Reading a nanobody interface with a beta/gamma crystallin

A phenylalanine stands out from a helix of the beta/gamma crystallin from Methylobacillus, and in the modelled complex the side chains of a nanobody gather around its ring. The crystallin is our target and the nanobody our binder. Nothing here is measured: structures and outcomes alike are computed predictions.

The target sequence is: MKWFAMALSTWLLVFASVASASPYADKQVFEEDARQGILKEQSSRDHFQFRGLIVTEFDDSLNLCGEMNKSDEPEWTRFIKVFDKGTERFELVWIEPGDAASEVEDFKKDQFGSYWDRRCSSLR

The starting nanobody is: QLQLVESGGGLVQAGGSMRLSCAASGTISDFTMGWHRQAPGKQRELVAKIFDDVPYYDDSVKGRFTISRDNTKNTVYLQMNSLKVEDTAVYYCAAESPMSSKLTYWGQGTQVTVSS

Numbering runs sequentially along each chain and follows no antibody scheme. That phenylalanine is target F107, in a helical region that also presents Q111, Y115, R118 and R119, with W94 on a loop nearby. Each mutant makes its changes to the parent sequence, meaning the best nanobody so far, and is compared with it.

1. How does Y56I affect predicted binding? It impairs it greatly. Binder Y56, in CDR2, lies against target E103, V104 and F107, and with isoleucine there the nanobody cannot be placed reliably. Isoleucine is hydrophobic but short and branched, so it probably cannot cover this stretch of helix as a flat ring does.

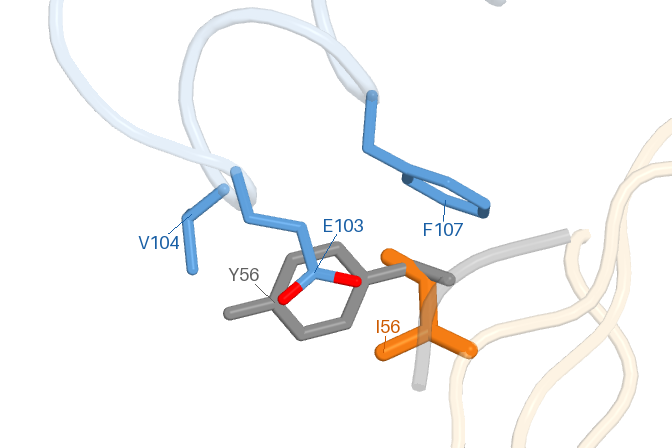
Y56I is shown with target E103, V104 and F107, the old side chain in gray, the new one in orange and target residues in blue. In every panel, a dashed line is a polar contact in that particular model; the text goes by what most predictions agree on, which may be fewer bonds.

2. Is F51G predicted to bind more strongly or more weakly than the parent sequence? Far more weakly. Binder F51, also in CDR2, rests on target Q111 and Y115. Glycine removes the whole side chain, plausibly leaving a hollow and a looser backbone, and no dependable complex emerges.

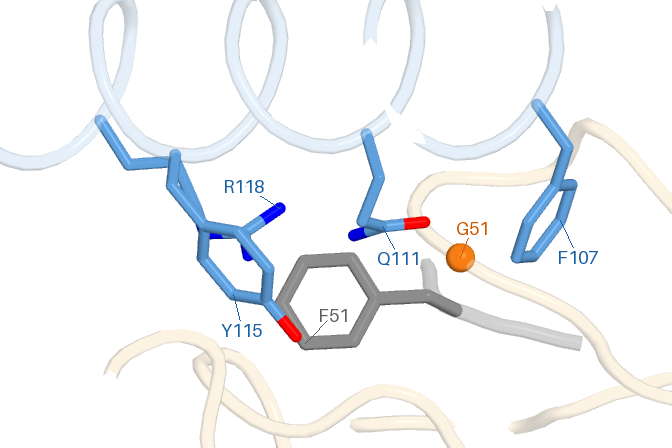
F51G is shown with target F107, Q111, Y115 and R118.

3. Does S29R+V54S leave predicted binding unchanged? No, it falls sharply. Binder S29, in CDR1, only grazes target R118, while V54, in CDR2, sits against target F107 and D110. The mutant's placement is uncertain. Putting a polar serine beside the target's ring is a plausible cost, but the two changes are not tested separately.

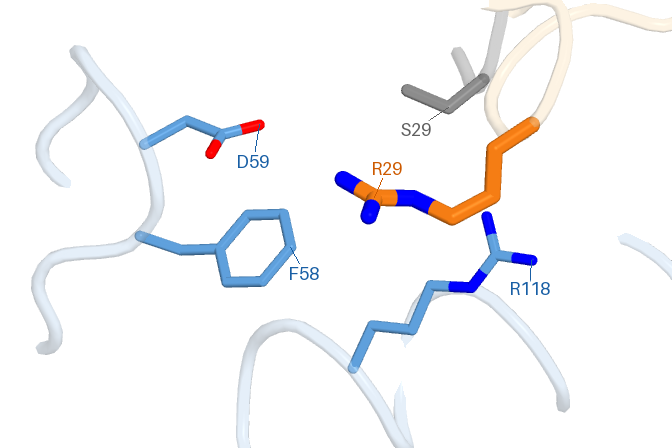
S29R is shown with target F58, D59 and R118.

4. Is it true that P98N would outperform the parent sequence? False: it is predicted to bind far worse. Binder P98, in CDR3, leans on target W94, whereas the asparagine mutant has no clear docking position. Proline offers tryptophan a nonpolar ring and restrains its own loop, and a flexible, polar residue probably does neither job.

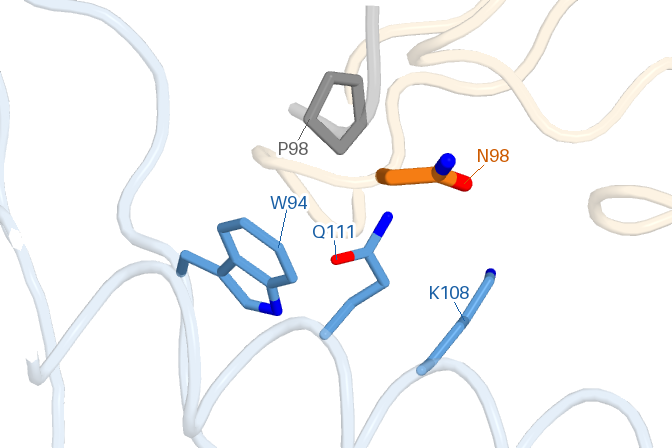
P98N is shown with target W94, K108 and Q111.

5. What does F51T do to computed binding? It impairs it severely. Unlike glycine, threonine keeps a side chain where the binder meets target Q111 and Y115, yet the complex is again unresolved. A small, partly polar group seems a poor substitute for the broad face of phenylalanine.

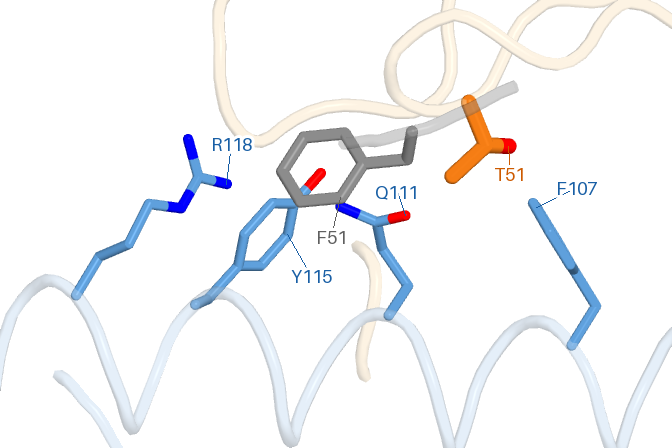
F51T is shown with target F107, Q111, Y115 and R118.

6. Should we expect F51L+P55H to be a stronger or weaker binder than the parent sequence? Much weaker, by prediction. Leucine replaces the ring facing target Q111 and Y115, and histidine replaces a CDR2 proline that just brushes target F107. No trustworthy new contacts can be read. Hydrophobicity alone may be insufficient at position 51, though P55H could share the blame.

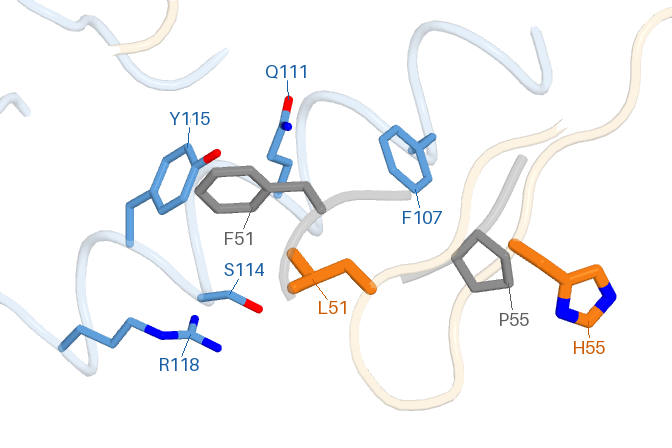
F51L+P55H is shown with target F107, Q111, S114, Y115 and R118.

7. Is modelled binding the same after D30Y+P98L? No, it drops a long way. Binder D30, in CDR1, forms salt bridges with target R118 and R119, despite the like charge of target D59 nearby. Tyrosine lacks that negative charge, and leucine removes the proline ring beside target W94. Either loss could explain why the mutant finds no convincing fit.

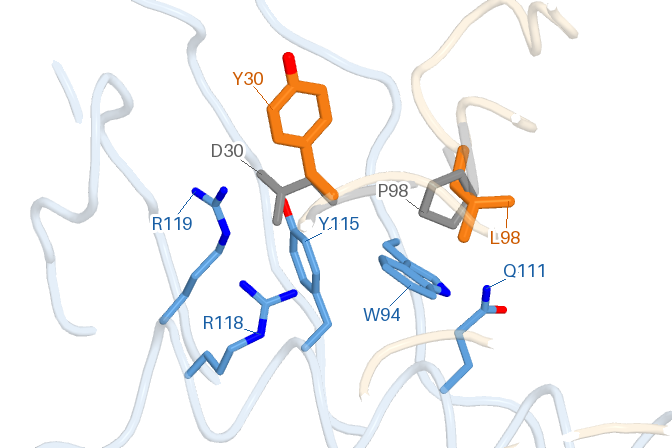
D30Y+P98L, laid onto the earlier design's pose, is shown with target W94, Q111, Y115, R118 and R119.

8. True or false: would P98H beat the parent sequence in predicted binding? False, it would underperform, though by less than P98N. Histidine's ring might partly replace proline's contact with target W94, but the mutant's position is too uncertain to confirm that.

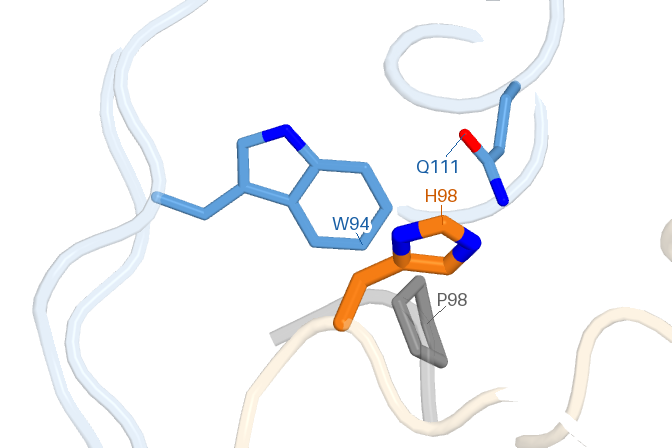
P98H is shown with target W94 and Q111.

9. How does predicted binding fare with D52T+P98L? It is greatly impaired. Binder D52, in CDR2, nestles against target S114, hydrogen bonds to it and forms a salt bridge with target R118. Threonine can hydrogen bond but has no charge. The proline at target W94 also goes, and without a reliable complex the damage cannot be apportioned.

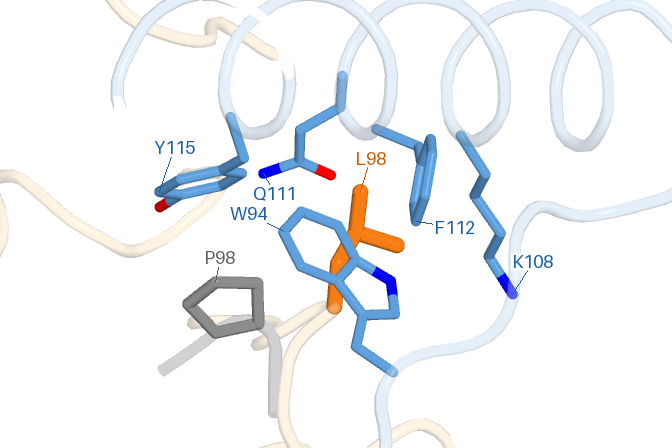
P98L is shown with target W94, K108, Q111, F112 and Y115.

10. Is F51V+D52Y computed to be a stronger or weaker binder than the parent sequence? Far weaker. Valine shrinks the side chain over target Q111 and Y115, while tyrosine puts neutral bulk where aspartate meets target S114 and R118. The mutant has no settled placement, and both changes may contribute.

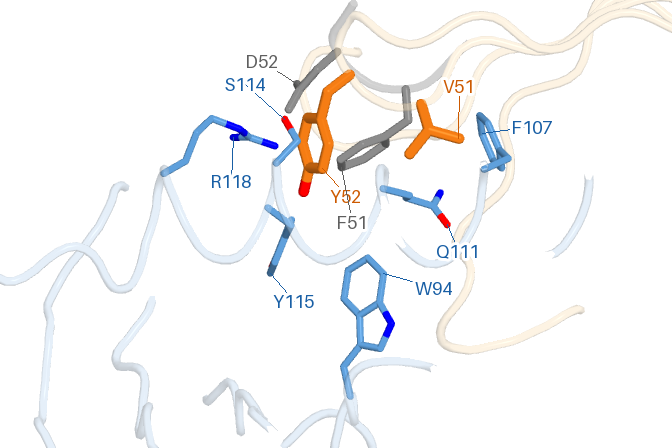
F51V+D52Y, laid onto the earlier design's pose, is shown with target W94, F107, Q111, S114, Y115 and R118.

11. Does D52G leave expected binding where it is? No, it goes down steeply. Glycine has no side chain to offer target S114 or R118, and the docking becomes doubtful. This single change shows that the aspartate matters in its own right, probably through its polar contacts, although added loop flexibility could also hurt.

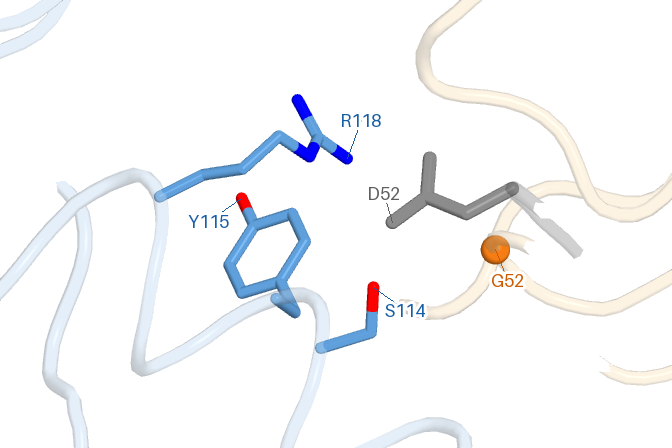
D52G, laid onto the earlier design's pose, is shown with target S114, Y115 and R118.

12. Is it true that D30T would outdo the parent sequence? False: its predicted binding is far poorer. Threonine is close to aspartate in size but cannot form salt bridges with target R118 and R119, and no credible arrangement results. That points to charge as the likely contribution of binder D30.

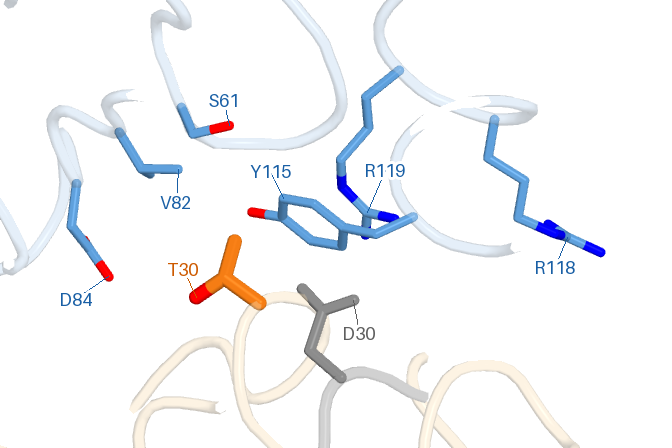
D30T is shown with target S61, V82, D84, Y115, R118 and R119.

13. How does M99F affect predicted binding? It improves it greatly. Binder M99, in CDR3, lies among target V82, E91, W94 and Y115, and phenylalanine keeps the same neighbours. A rigid ring probably fills this partly aromatic patch better than flexible methionine. Binder F51 also gains contact with target F107. This mutant becomes the parent sequence.

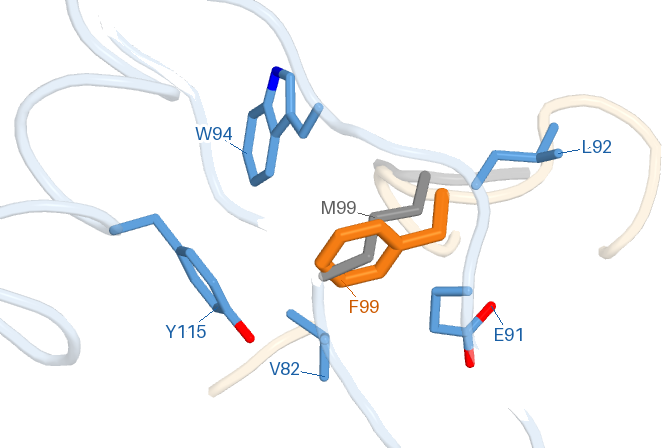
M99F is shown with target V82, E91, L92, W94 and Y115.

14. Is S29R+K102E predicted to bind more strongly or more weakly than the parent sequence? More strongly. In this parent, the backbone of binder S29 hydrogen bonds to target R118. Arginine instead forms a salt bridge with target D60 and lies along R118, despite the positive charges of target R118 and R119. Binder D52 loses some packing against R118. Position 102, in CDR3, has no lasting target contact as lysine or glutamate. The new bridge is a plausible cause, but neither change is isolated. The result also hints that V54S is the costly part of mutant 3. Both S29R and K102E are carried forward.

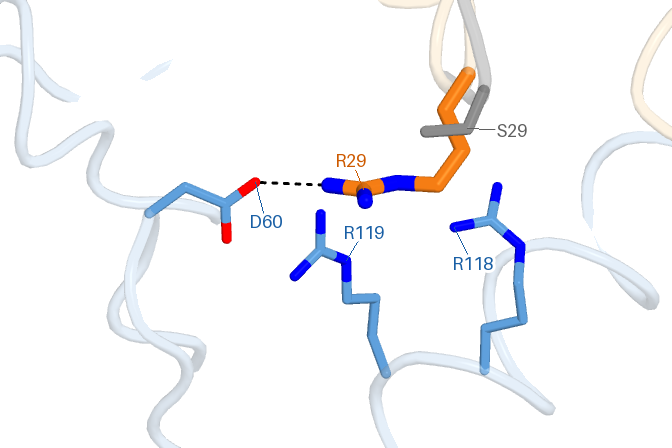
S29R is shown with target D60, R118 and R119.

15. Does computed binding hold steady with D30P+F51L? No, it falls heavily. Binder D30 bridges to target R118 and R119 and touches Y115, whereas proline merely skims target E91. Leucine keeps the phenylalanine's contacts with target W94, Q111 and Y115 but loses F107. The nanobody shifts: its T32 leaves target F107, and its D52 loses the hydrogen bond to target S114. New salt bridges join binder R29, D52 and D53 to target D84, R119 and R118 respectively, but apparently fail to compensate.

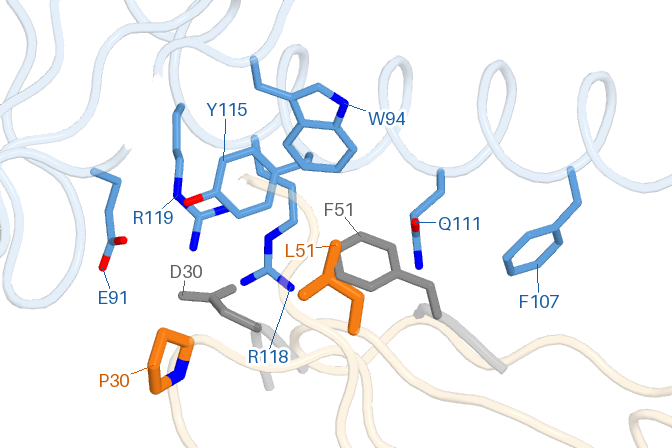
D30P+F51L is shown with target E91, W94, F107, Q111, Y115, R118 and R119.

16. True or false: would F31Y surpass the parent sequence in predicted binding? False, the two would roughly tie. Neither ring at this CDR1 position keeps in contact with the target, so the added hydroxyl presumably has little to act on there. The parent sequence keeps F31.

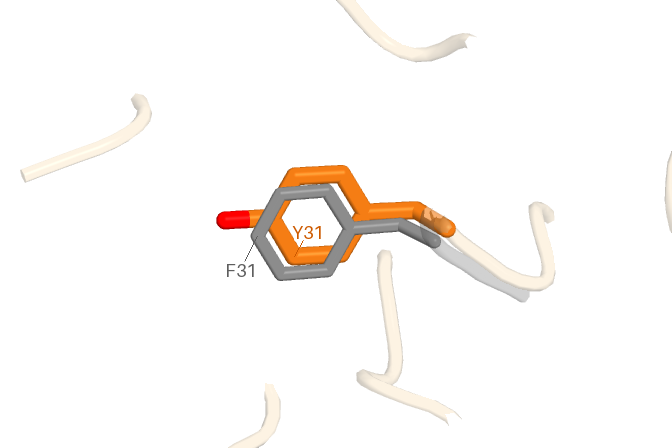
F31Y is shown with no target residue close enough to draw.

17. What does K49Y do to modelled binding? It impairs it severely. Binder K49, in CDR2, lies against target F107, and the tyrosine mutant cannot be docked with confidence. Pairing two aromatic rings sounds attractive, but binder T32, V54 and Y56 already surround F107, and a slender lysine may fit where a ring cannot.

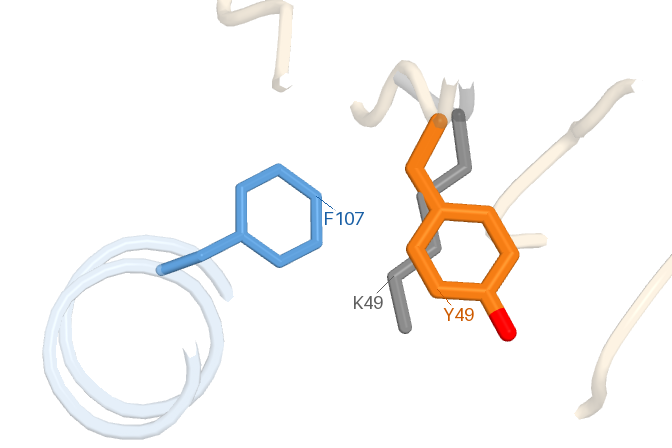
K49Y is shown with target F107.

18. Is P55I expected to be a stronger or weaker binder than the parent sequence? Stronger. Proline and isoleucine at this CDR2 position both make only glancing contact with target F107, and binder F51 loses its own contact with that ring. The contacts do not explain the gain, though a change in loop conformation is possible. P55I joins the parent sequence.

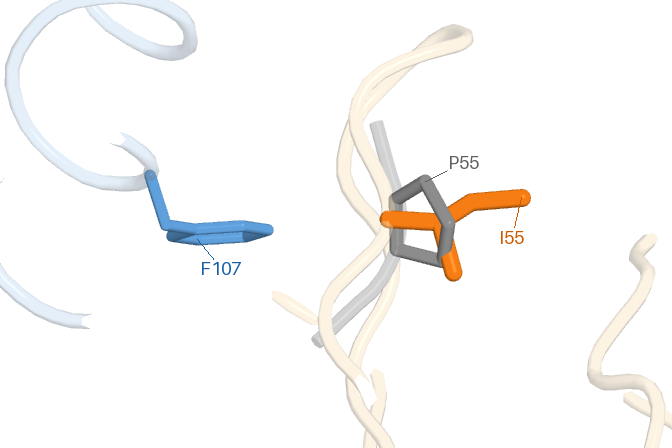
P55I is shown with target F107.

19. Does D30H leave predicted binding unchanged? No, it drops sharply. Histidine hydrogen bonds to target D60 and R119 and removes the like-charge pairing with D60. However, it gives up aspartate's salt bridges to target R118 and R119 and its contact with Y115. As with D30T, the inference is that this arginine pair needs a negative partner.

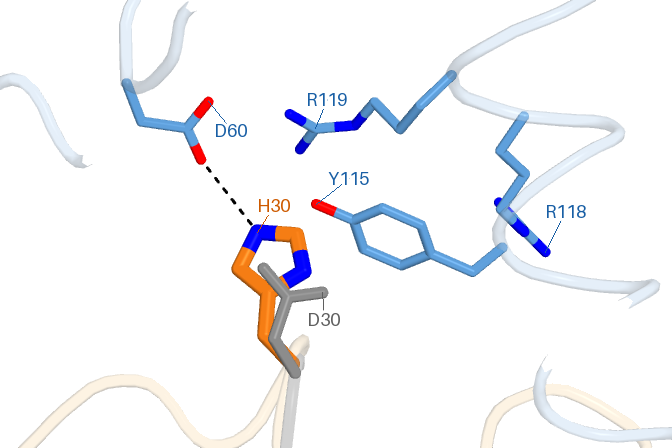
D30H is shown with target D60, Y115, R118 and R119.

The best design overall is mutant 18, which carries S29R+P55I+M99F+K102E. It is predicted to bind far better than the start, and its interface is modelled with confidence.

Its sequence is: QLQLVESGGGLVQAGGSMRLSCAASGTIRDFTMGWHRQAPGKQRELVAKIFDDVIYYDDSVKGRFTISRDNTKNTVYLQMNSLKVEDTAVYYCAAESPFSSELTYWGQGTQVTVSS

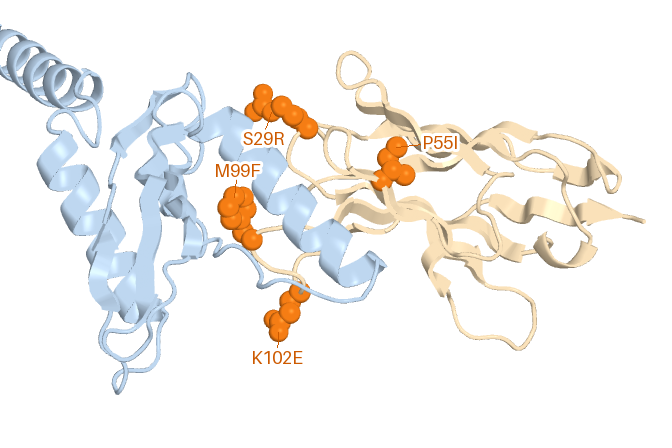
The whole final complex is shown with the target in pale blue, the binder in pale orange and side chains that differ from the start as orange spheres.

What does this target want from a binder? Along its helical face, the predictions favor aromatic rings at binder 56, over target E103, V104 and F107, and at binder 51, against target W94, Q111 and Y115. Binder K49, V54 and T32 complete the setting of target F107. In CDR3 the predictions favor proline at 98 beside target W94, and phenylalanine over methionine at 99, among target V82, E91, W94 and Y115.

At the target's arginines, they favor aspartate at binder 30, facing R118 and R119, and at binder 52, facing S114 and R118. Arginine at binder 29 reaches target D60, though its gain is seen only together with K102E. Isoleucine is favored over proline at binder 55 for reasons the contacts leave open. The hydrogen bond from binder T32 to target Q111 and the salt bridge from framework K62 to target E103 are present but untested.

The predictions argue against shrinking the rings at binder 51 and 56, removing the charge at 30 or 52, replacing P98, putting a bulky ring at 49 and, less certainly, making 54 small and polar.